The target is bacteriohemerythrin from Variovorax.

Target sequence: MGSATSTSAAFAWTDDLRLGWAPMDAIHEEFVELVRSLLSALPEEISEKLQAIRTHTEQHFAEEERWMDESGFPARSCHAEEHAAVLASMAGVTRKVAAGHVEAARDLARALIDWFPSHAGYLDSALAQWLCKQHLGGQPVVLRRSIAAPSQLTPETLGIQAC

Starting nanobody, numbered sequentially along the chain: QVQLQESGGGLVQAGGSLRLSCAASGRTSIIFSFGWFRQAPGKEREFVAAVSGISGSTYYADSVKGRFTISRDNAKNTVFLQMNSLKPEDTAVYYCAGGRELIISRSDADYDYWGKGTQVTVSS

Predicted starting complex, target first:
């Protein structure tokens, strides 16, 4: 079982998480803070904080999916499938908390800490590069790399595939 | 769609070893956990081991701790179950399972994708 203390002190918003698409970076910063807040929540705070992160995540994923649709992003379906899996997990945790198993909320926070850097560095980074090409005519803001993500202009050269 | 294919089953003497493989194909990016379950004749399917697709953390049934090891290859969607010190009680069909939820579960109801199973028979 992973300990919150082994990863929670390191899970904070840092320049390493910036992808260079400002609207996405803003949403990601909010997400990181909500995960930290849920991880440290008092038992009486859990239901409220769980709802807050759930609402934010629904809006967060909907915004990214709109960007994918409007820009013609080729890896939309596998990106959206990962989003749906995360939302399903949040719904399941909500039911467990409602049944009195409040510890499930911290398990969710730990799972999100494990999941987010990989998701952001792999899938969101590709989307950010795609959007920056279309809107800014150039490279995203210099990122502190956390995962090897390709920097290309086409789906094939980006390594974007149906998952 | 995700497809899971087990291999490596067979007949082995008590005290021996086998290594099972589970190859995942298709849309594997949505699989956040892998598990092994087993079902002996006339018994319900039971949890054996699981590994997080994200963190690599592993979980085992008490009956196999210290004897079985679940692992993943670095690059891909292959999960292994190394089974050492096999006992006749380990005789079963072993199933690979994949789950879409982030939290690891010991319950077969929480896994979405299943292989067809591979027979392991341990002779006394």
């Amino acid at each position: 079982m992973g300990s919150a203390t082994s990863t929670s002190a390191a899970f904070a918003w840092t320049d390493d998480l910036r992808l260079g698409w400002a609207p996405m970076d803003a949403i990601h910063e909010e997400f990181v803070e909500l995960v930290r807040s849920l991880l440290s929540a008092l038992p009486e705070e859990i239901s409220e904080k769980l709802q807050a992160i759930r609402t934010h995540t629904e809006q967060h994923f909907a915004e990214e999916e709109r960007w994918m649709d409007e820009s013609g992003f080729p890896a939309r379906s596998c990106h959206a499938e990962e989003h749906a899996a995360v939302l399903a997990s949040m719904a399941g945790v909500t039911r467990k908390v409602a049944a009195g198993h409040v510890e499930a909320a911290r398990d969710l926070a730990r799972a999100l800490i494990d999941w987010f850097p990989s998701h952001a560095g792999y899938l969101d980074s590709a989307l950010a590069q795609w959007l920056c090409k279309q809107h800014l005519g150039g490279q995203p803001v210099v990122l502190r790399r956390s995962i090897a993500a390709p920097s290309q202009l086409t789906p094939e050269t980006l390594g974007i595939q149906a998952c | 769609q995700v497809q899971l294919q087990e291999s490596g089953g067979g007949l082995v003497q008590a005290g021996g070893s086998l290594r099972l493989s589970c190859a995942a194909s298709g849309r594997t990016s949505i699989i956040f956990s892998f598990g092994w379950f087993r079902q002996a004749p006339g018994k319900e399917r039971e949890f054996v081991a699981a590994v997080s697709g994200i963190s690599g953390s592993t979980y085992y049934a008490d009956s196999v701790k210290g004897r079985f090891t679940i692992s993943r290859d670095n690059a891909k969607n292959t999960v292994f179950l190394q089974m050492n010190s096999l006992k006749p009680e380990d005789t079963a069909v072993y199933y690979c399972a994949g789950g879409r939820e982030l939290i690891i579960s010991r319950s077969d109801a929480d896994y979405d994708y299943w292989g067809k199973g591979t027979q392991v028979t341990v002779s006394s």

All structures and binding outcomes here are computed predictions, not measurements.

Q: Is G26A/I30T/S55K/L102T predicted to be a gain-of-affinity variant?

A: No, predicted affinity falls sharply, and no reliable pose emerges. In the starting binder, CDR3 Leu102 packs against the target's Val86 and Trp115, while its backbone hydrogen-bonds to Ser89. CDR1 Ile30 rests on the target's Glu81. Smaller, polar threonines may fill these sites poorly, though no substitution is tested alone. The starting design remains the current lead.

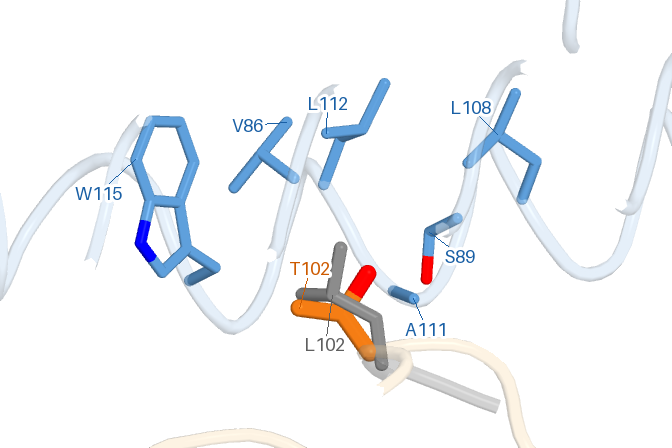
L102T near the target's Val86, Ser89 and Trp115, with the old side chain gray, the new one orange and target residues blue. Only one of the repeated predictions is pictured each time, with dashes for its possible hydrogen bonds; some don't hold up in repeat predictions, and the text doesn't count them.

Q: How would I31L/S107D change the interaction with the target?

A: It is predicted to strengthen it. Neither CDR1 position 31 nor CDR3 position 107 touches the target consistently, before or after. The pose shifts, but direct contacts do not explain the gain. This variant becomes the current lead.

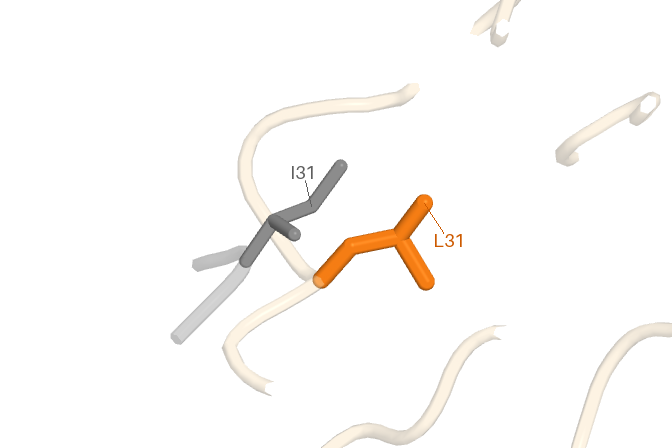
I31L, with no target residue close enough to draw.

Q: What is the expected affinity change for the S29F/E101N/I103V/I104V variant?

A: A large decrease is expected, with no dependable pose. In the current lead, CDR1 Ser29 hydrogen-bonds to the target's Glu81, which a phenylalanine side chain cannot do. In CDR3, Glu101 lies against the target's Ala88 and Ser89, and Ile103 against Ser89, Asp107 and Leu108. Shortening both may loosen that packing. The variant is dropped.

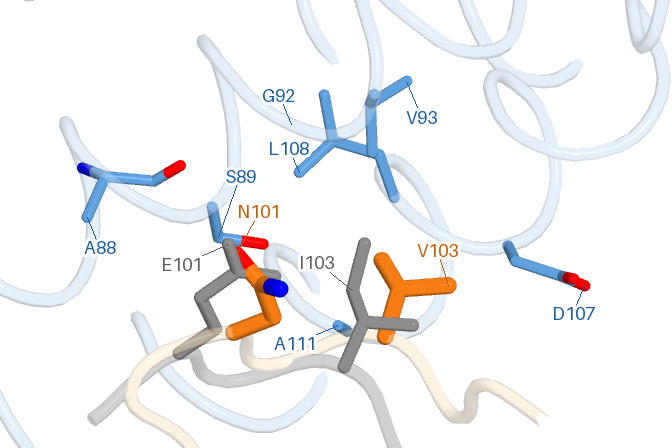
I103V and E101N near the target's Ala88, Ser89, Asp107 and Leu108.

Q: Is F32E/I54L expected to be affinity-enhancing or affinity-reducing?

A: It is expected to be strongly reducing, and the model cannot place the binder with confidence. CDR1 Phe32 packs on the target's Glu82 and Ala85, so glutamate here would bring like charges together. CDR2 Ile54 sits on the target's Asp114 and Trp115, where leucine's different branching might also matter. Neither is kept.

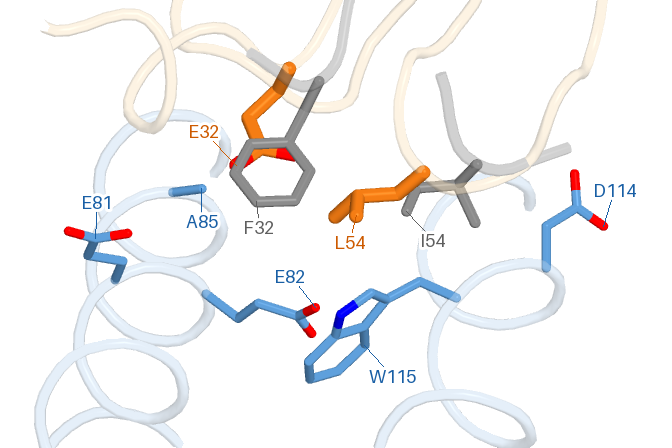
F32E and I54L near the target's Glu82, Ala85, Asp114 and Trp115.

Q: Is E101Q predicted to be a gain-of-affinity substitution?

A: Yes, predicted affinity improves. The binder's Glu101 packs on the target's Ala88 and Ser89, whereas Gln101 only grazes Ala85 and Ser89, so the benefit seems to lie elsewhere. The pose shifts: binder Leu31 now packs on the target's Glu82 and Trp115, and binder Arg100 forms a salt bridge with Glu81. Binder Ser29 and Ile30 leave Glu81, and Phe32 leaves Glu82. Removing a negative charge may ease the approach to this acidic surface. The variant becomes the current lead.

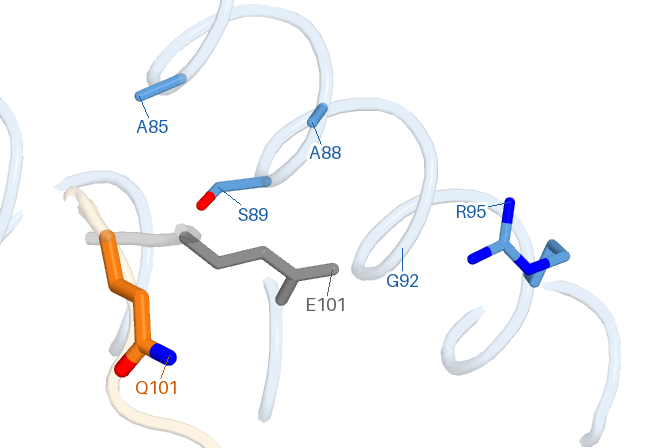
E101Q near the target's Ala85, Ala88 and Ser89.

Q: How would R27K/L31N/I54V/R100Y change the interaction with the target?

A: It is predicted to weaken it greatly, leaving no credible pose. Tyrosine cannot keep binder Arg100's salt bridge to the target's Glu81, and polar asparagine is a poor stand-in for Leu31 against the target's Trp115. Binder Arg27, on the target's Cys78 and Cys163, and Ile54 change too, so the cause is uncertain. The current lead stands.

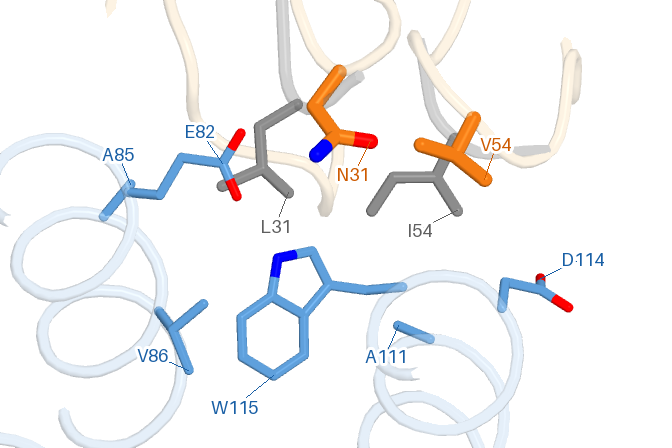
L31N and I54V laid onto the earlier design's pose, near the target's Glu82, Asp114 and Trp115.

Q: What is the expected affinity change for the L31K/I103R variant?

A: A steep decrease is expected, and the binder finds no convincing position. Its Leu31 covers part of the target's Trp115, and its Ile103 packs on Ser89, Asp107 and Leu108. Arginine could in principle pair with the target's Asp107, but burying long, charged side chains at these sites probably costs more. Both are discarded.

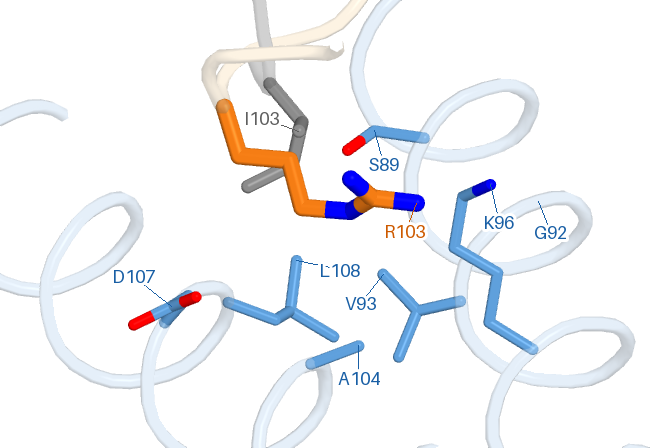
I103R near the target's Ser89, Asp107 and Leu108.

Q: Is R27Q/L102P expected to be affinity-enhancing or affinity-reducing?

A: It is expected to be heavily reducing, again without a trustworthy pose. Binder Leu102 now nestles among the target's Val86, Ser89, Ala111, Leu112 and Trp115, with a backbone hydrogen bond to Ser89. Proline lacks both leucine's reach and a backbone NH, making it the likelier cause, although replacing binder Arg27 may contribute. The current lead is unchanged.

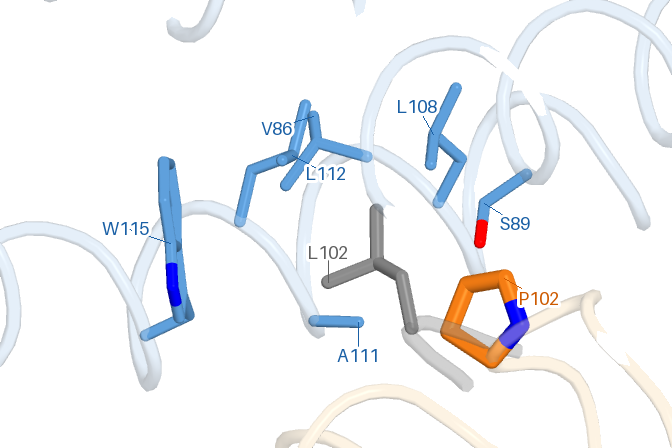
L102P near the target's Val86, Ser89, Leu112 and Trp115.

Q: Is S55D predicted to be a gain-of-affinity substitution?

A: No, it reduces predicted affinity. CDR2 Ser55 brushes the target's Asp114, while Asp55 makes no lasting contact, plausibly because the carboxylates repel. The pose shifts, restoring earlier contacts from binder Ser29 and Phe32 but losing Leu31's packing and Arg100's salt bridge. Serine stays.

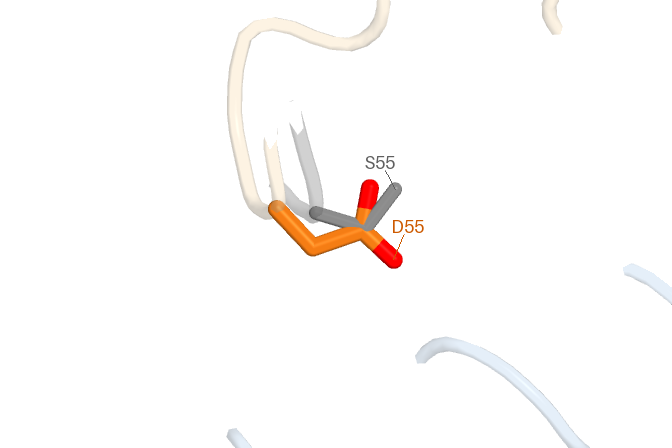
S55D with the old binder laid onto the new pose, and no target residue close enough to draw.

Q: How would S33T/G53L/I54V/R106G change the interaction with the target?

A: It is predicted to strengthen it. Binder Val54 packs on the target's Asp114 and Trp115 as isoleucine does, and the other three positions make no stable contact before or after. The new contacts come from CDR1: Arg27 forms a backbone-to-backbone hydrogen bond with the target's Gln161, Thr28 packs on Gln161, and Ile30 reaches Trp115. The substitutions may help the loops settle, but none can be credited individually. This variant becomes the current lead.

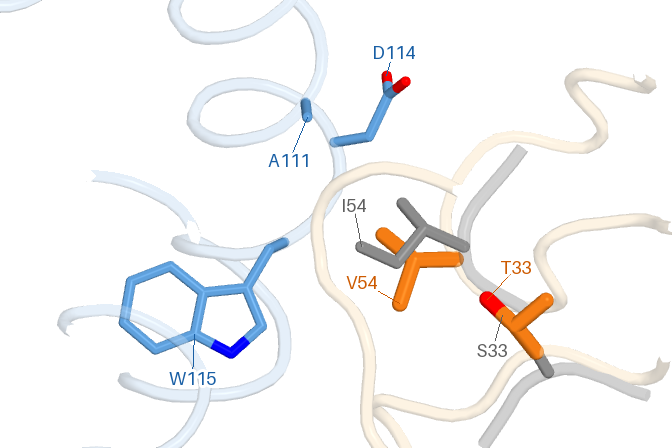
I54V and S33T, with the target's Ala111, Asp114 and Trp115.

Q: What is the expected affinity change for the L31N variant?

A: A large decrease is expected. Binder Leu31 packs on the target's Glu82, Ala85 and Trp115, which Asn31 scarcely reaches. The pose shifts, and although binder Arg27 gains a salt bridge to the target's Glu81, CDR1 loses its hold on Gln161 and Ser29's hydrogen bond to Glu82. This lone substitution suggests that leucine's nonpolar bulk anchors the loop. Leucine stays.

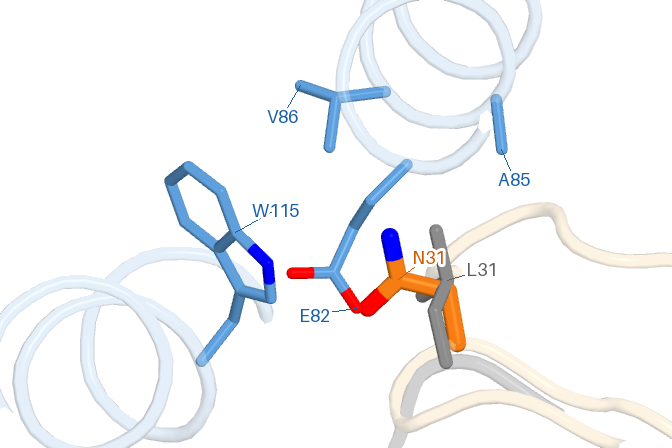
L31N near the target's Glu82, Ala85 and Trp115.

Q: Is L31K/S55R expected to be affinity-enhancing or affinity-reducing?

A: It is expected to be markedly reducing. Binder Arg55 adds a salt bridge to the target's Asp114, where serine only packs, but Lys31 gives up leucine's contacts. The pose shifts and CDR1 again releases the target's Gln161. Even with another salt bridge, from binder Asp110 to the target's Lys96, charge pairing apparently cannot replace the lost packing. The variant is set aside.

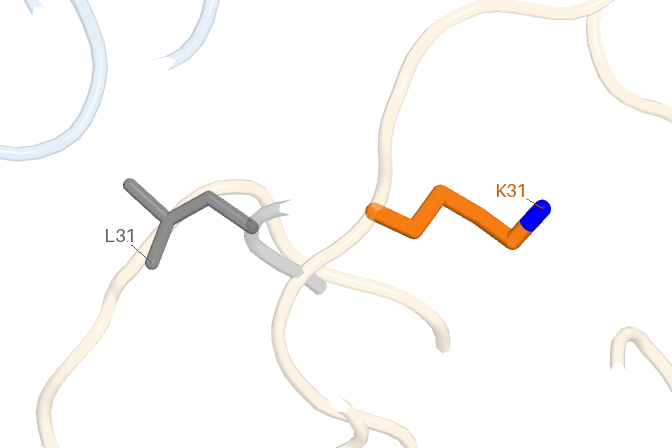
L31K with the old binder laid onto the new pose, and no target residue close enough to draw.

Q: Is S29I/I30F/S55I/L102V predicted to be a gain-of-affinity variant?

A: No, predicted affinity drops steeply, and no pose is well supported. Isoleucine removes the hydroxyl of binder Ser29, a hydrogen-bond partner of the target's Glu82. Binder Ile30 fits against the target's Trp115, Ser118, His119 and Leu158, where phenylalanine may be too bulky, while valine may underfill Leu102's pocket. Staying hydrophobic seems not to be enough. The current lead holds.

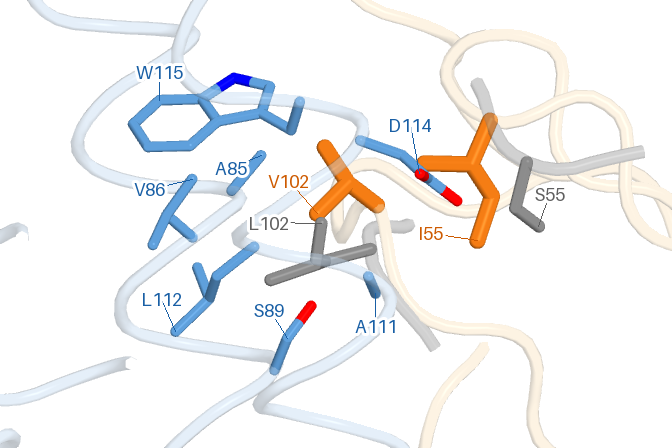
L102V and S55I near the target's Val86, Leu112, Asp114 and Trp115.

Q: How would I30V/L31I/V54I/I103V change the interaction with the target?

A: It is predicted to weaken it considerably. Binder positions 54 and 103 keep their partners, but Val30 leaves the Trp115 patch for the target's Glu81, and Ile31 has no steady contact. The pose shifts and the Gln161 contacts disappear. CDR1 therefore looks sensitive to even small changes in length and branching. None of these substitutions is kept.

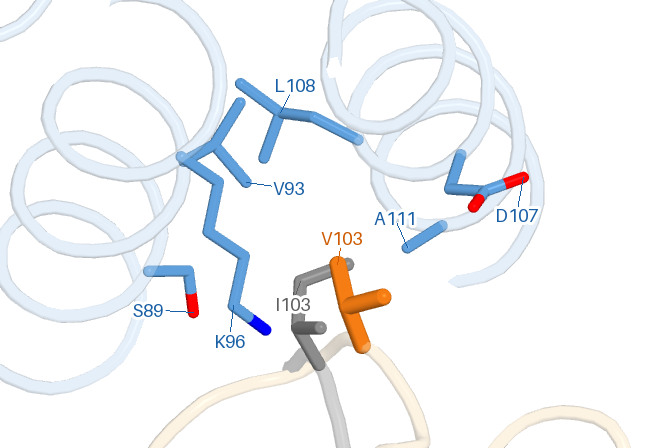
I103V near the target's Asp107 and Leu108.

Q: What is the expected affinity change for the S29I/S55N/L102V/I103H variant?

A: A large decrease is expected, in a different pose. Binder Asn55 hydrogen-bonds to the target's Asp114, and His103 to Ser89. However, His103 leaves the target's Asp107 and Leu108, Val102 loses Ala111, Leu112 and Trp115, and Ile29 trades the Glu82 hydrogen bond for packing on Gly159. The new polar contacts seem insufficient compensation, and the variant is dropped.

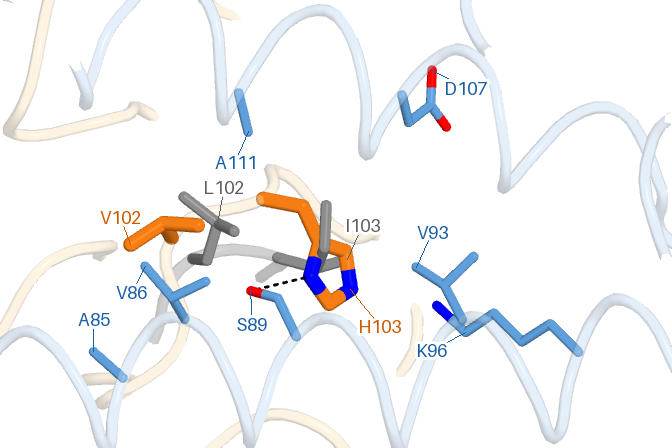
L102V and I103H near the target's Ala85, Val86, Ser89 and Val93.

The best design overall carries I31L/S33T/G53L/I54V/E101Q/R106G/S107D. It is predicted to bind far better than the start, with a confidently modelled interface.

Final sequence: QVQLQESGGGLVQAGGSLRLSCAASGRTSILFTFGWFRQAPGKEREFVAAVSLVSGSTYYADSVKGRFTISRDNAKNTVFLQMNSLKPEDTAVYYCAGGRQLIISGDDADYDYWGKGTQVTVSS

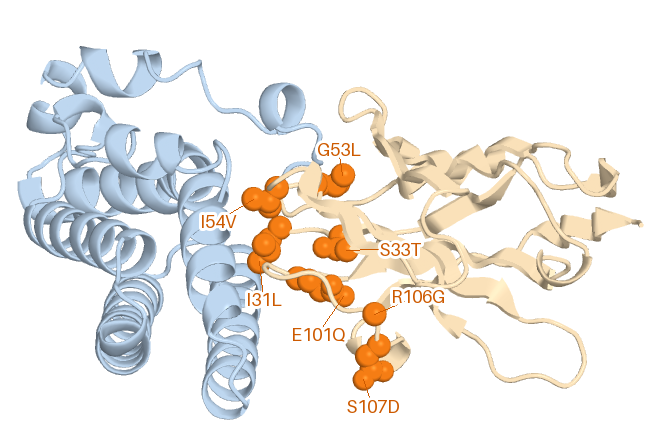
The whole final complex, with the target pale blue, the binder pale orange and side chains that differ from the start as orange spheres.

The predictions favor a binder that surrounds the target's Trp115 with well-fitted aliphatic side chains: Ile30, Leu31, Val54 and Leu102. The evidence is most direct for Leu31. Leu102, which also reaches the target's Val86 and Leu112 and bonds through its backbone to Ser89, is only ever replaced alongside other residues, as is Ile103, which covers the target's Asp107 and Leu108.

Around this core, the models favor polar contacts from binder Ser29 and the Ile30 backbone to the target's Glu82, from the Arg27 backbone to Gln161, and from framework Asn77 to the Gly159 backbone. They prefer neutral residues to acids at binder positions 55 and 101. They disfavor polar or charged residues at position 31, variants that shorten Leu102 or reshape Ile30, and salt bridges or hydrogen bonds gained at the expense of core packing.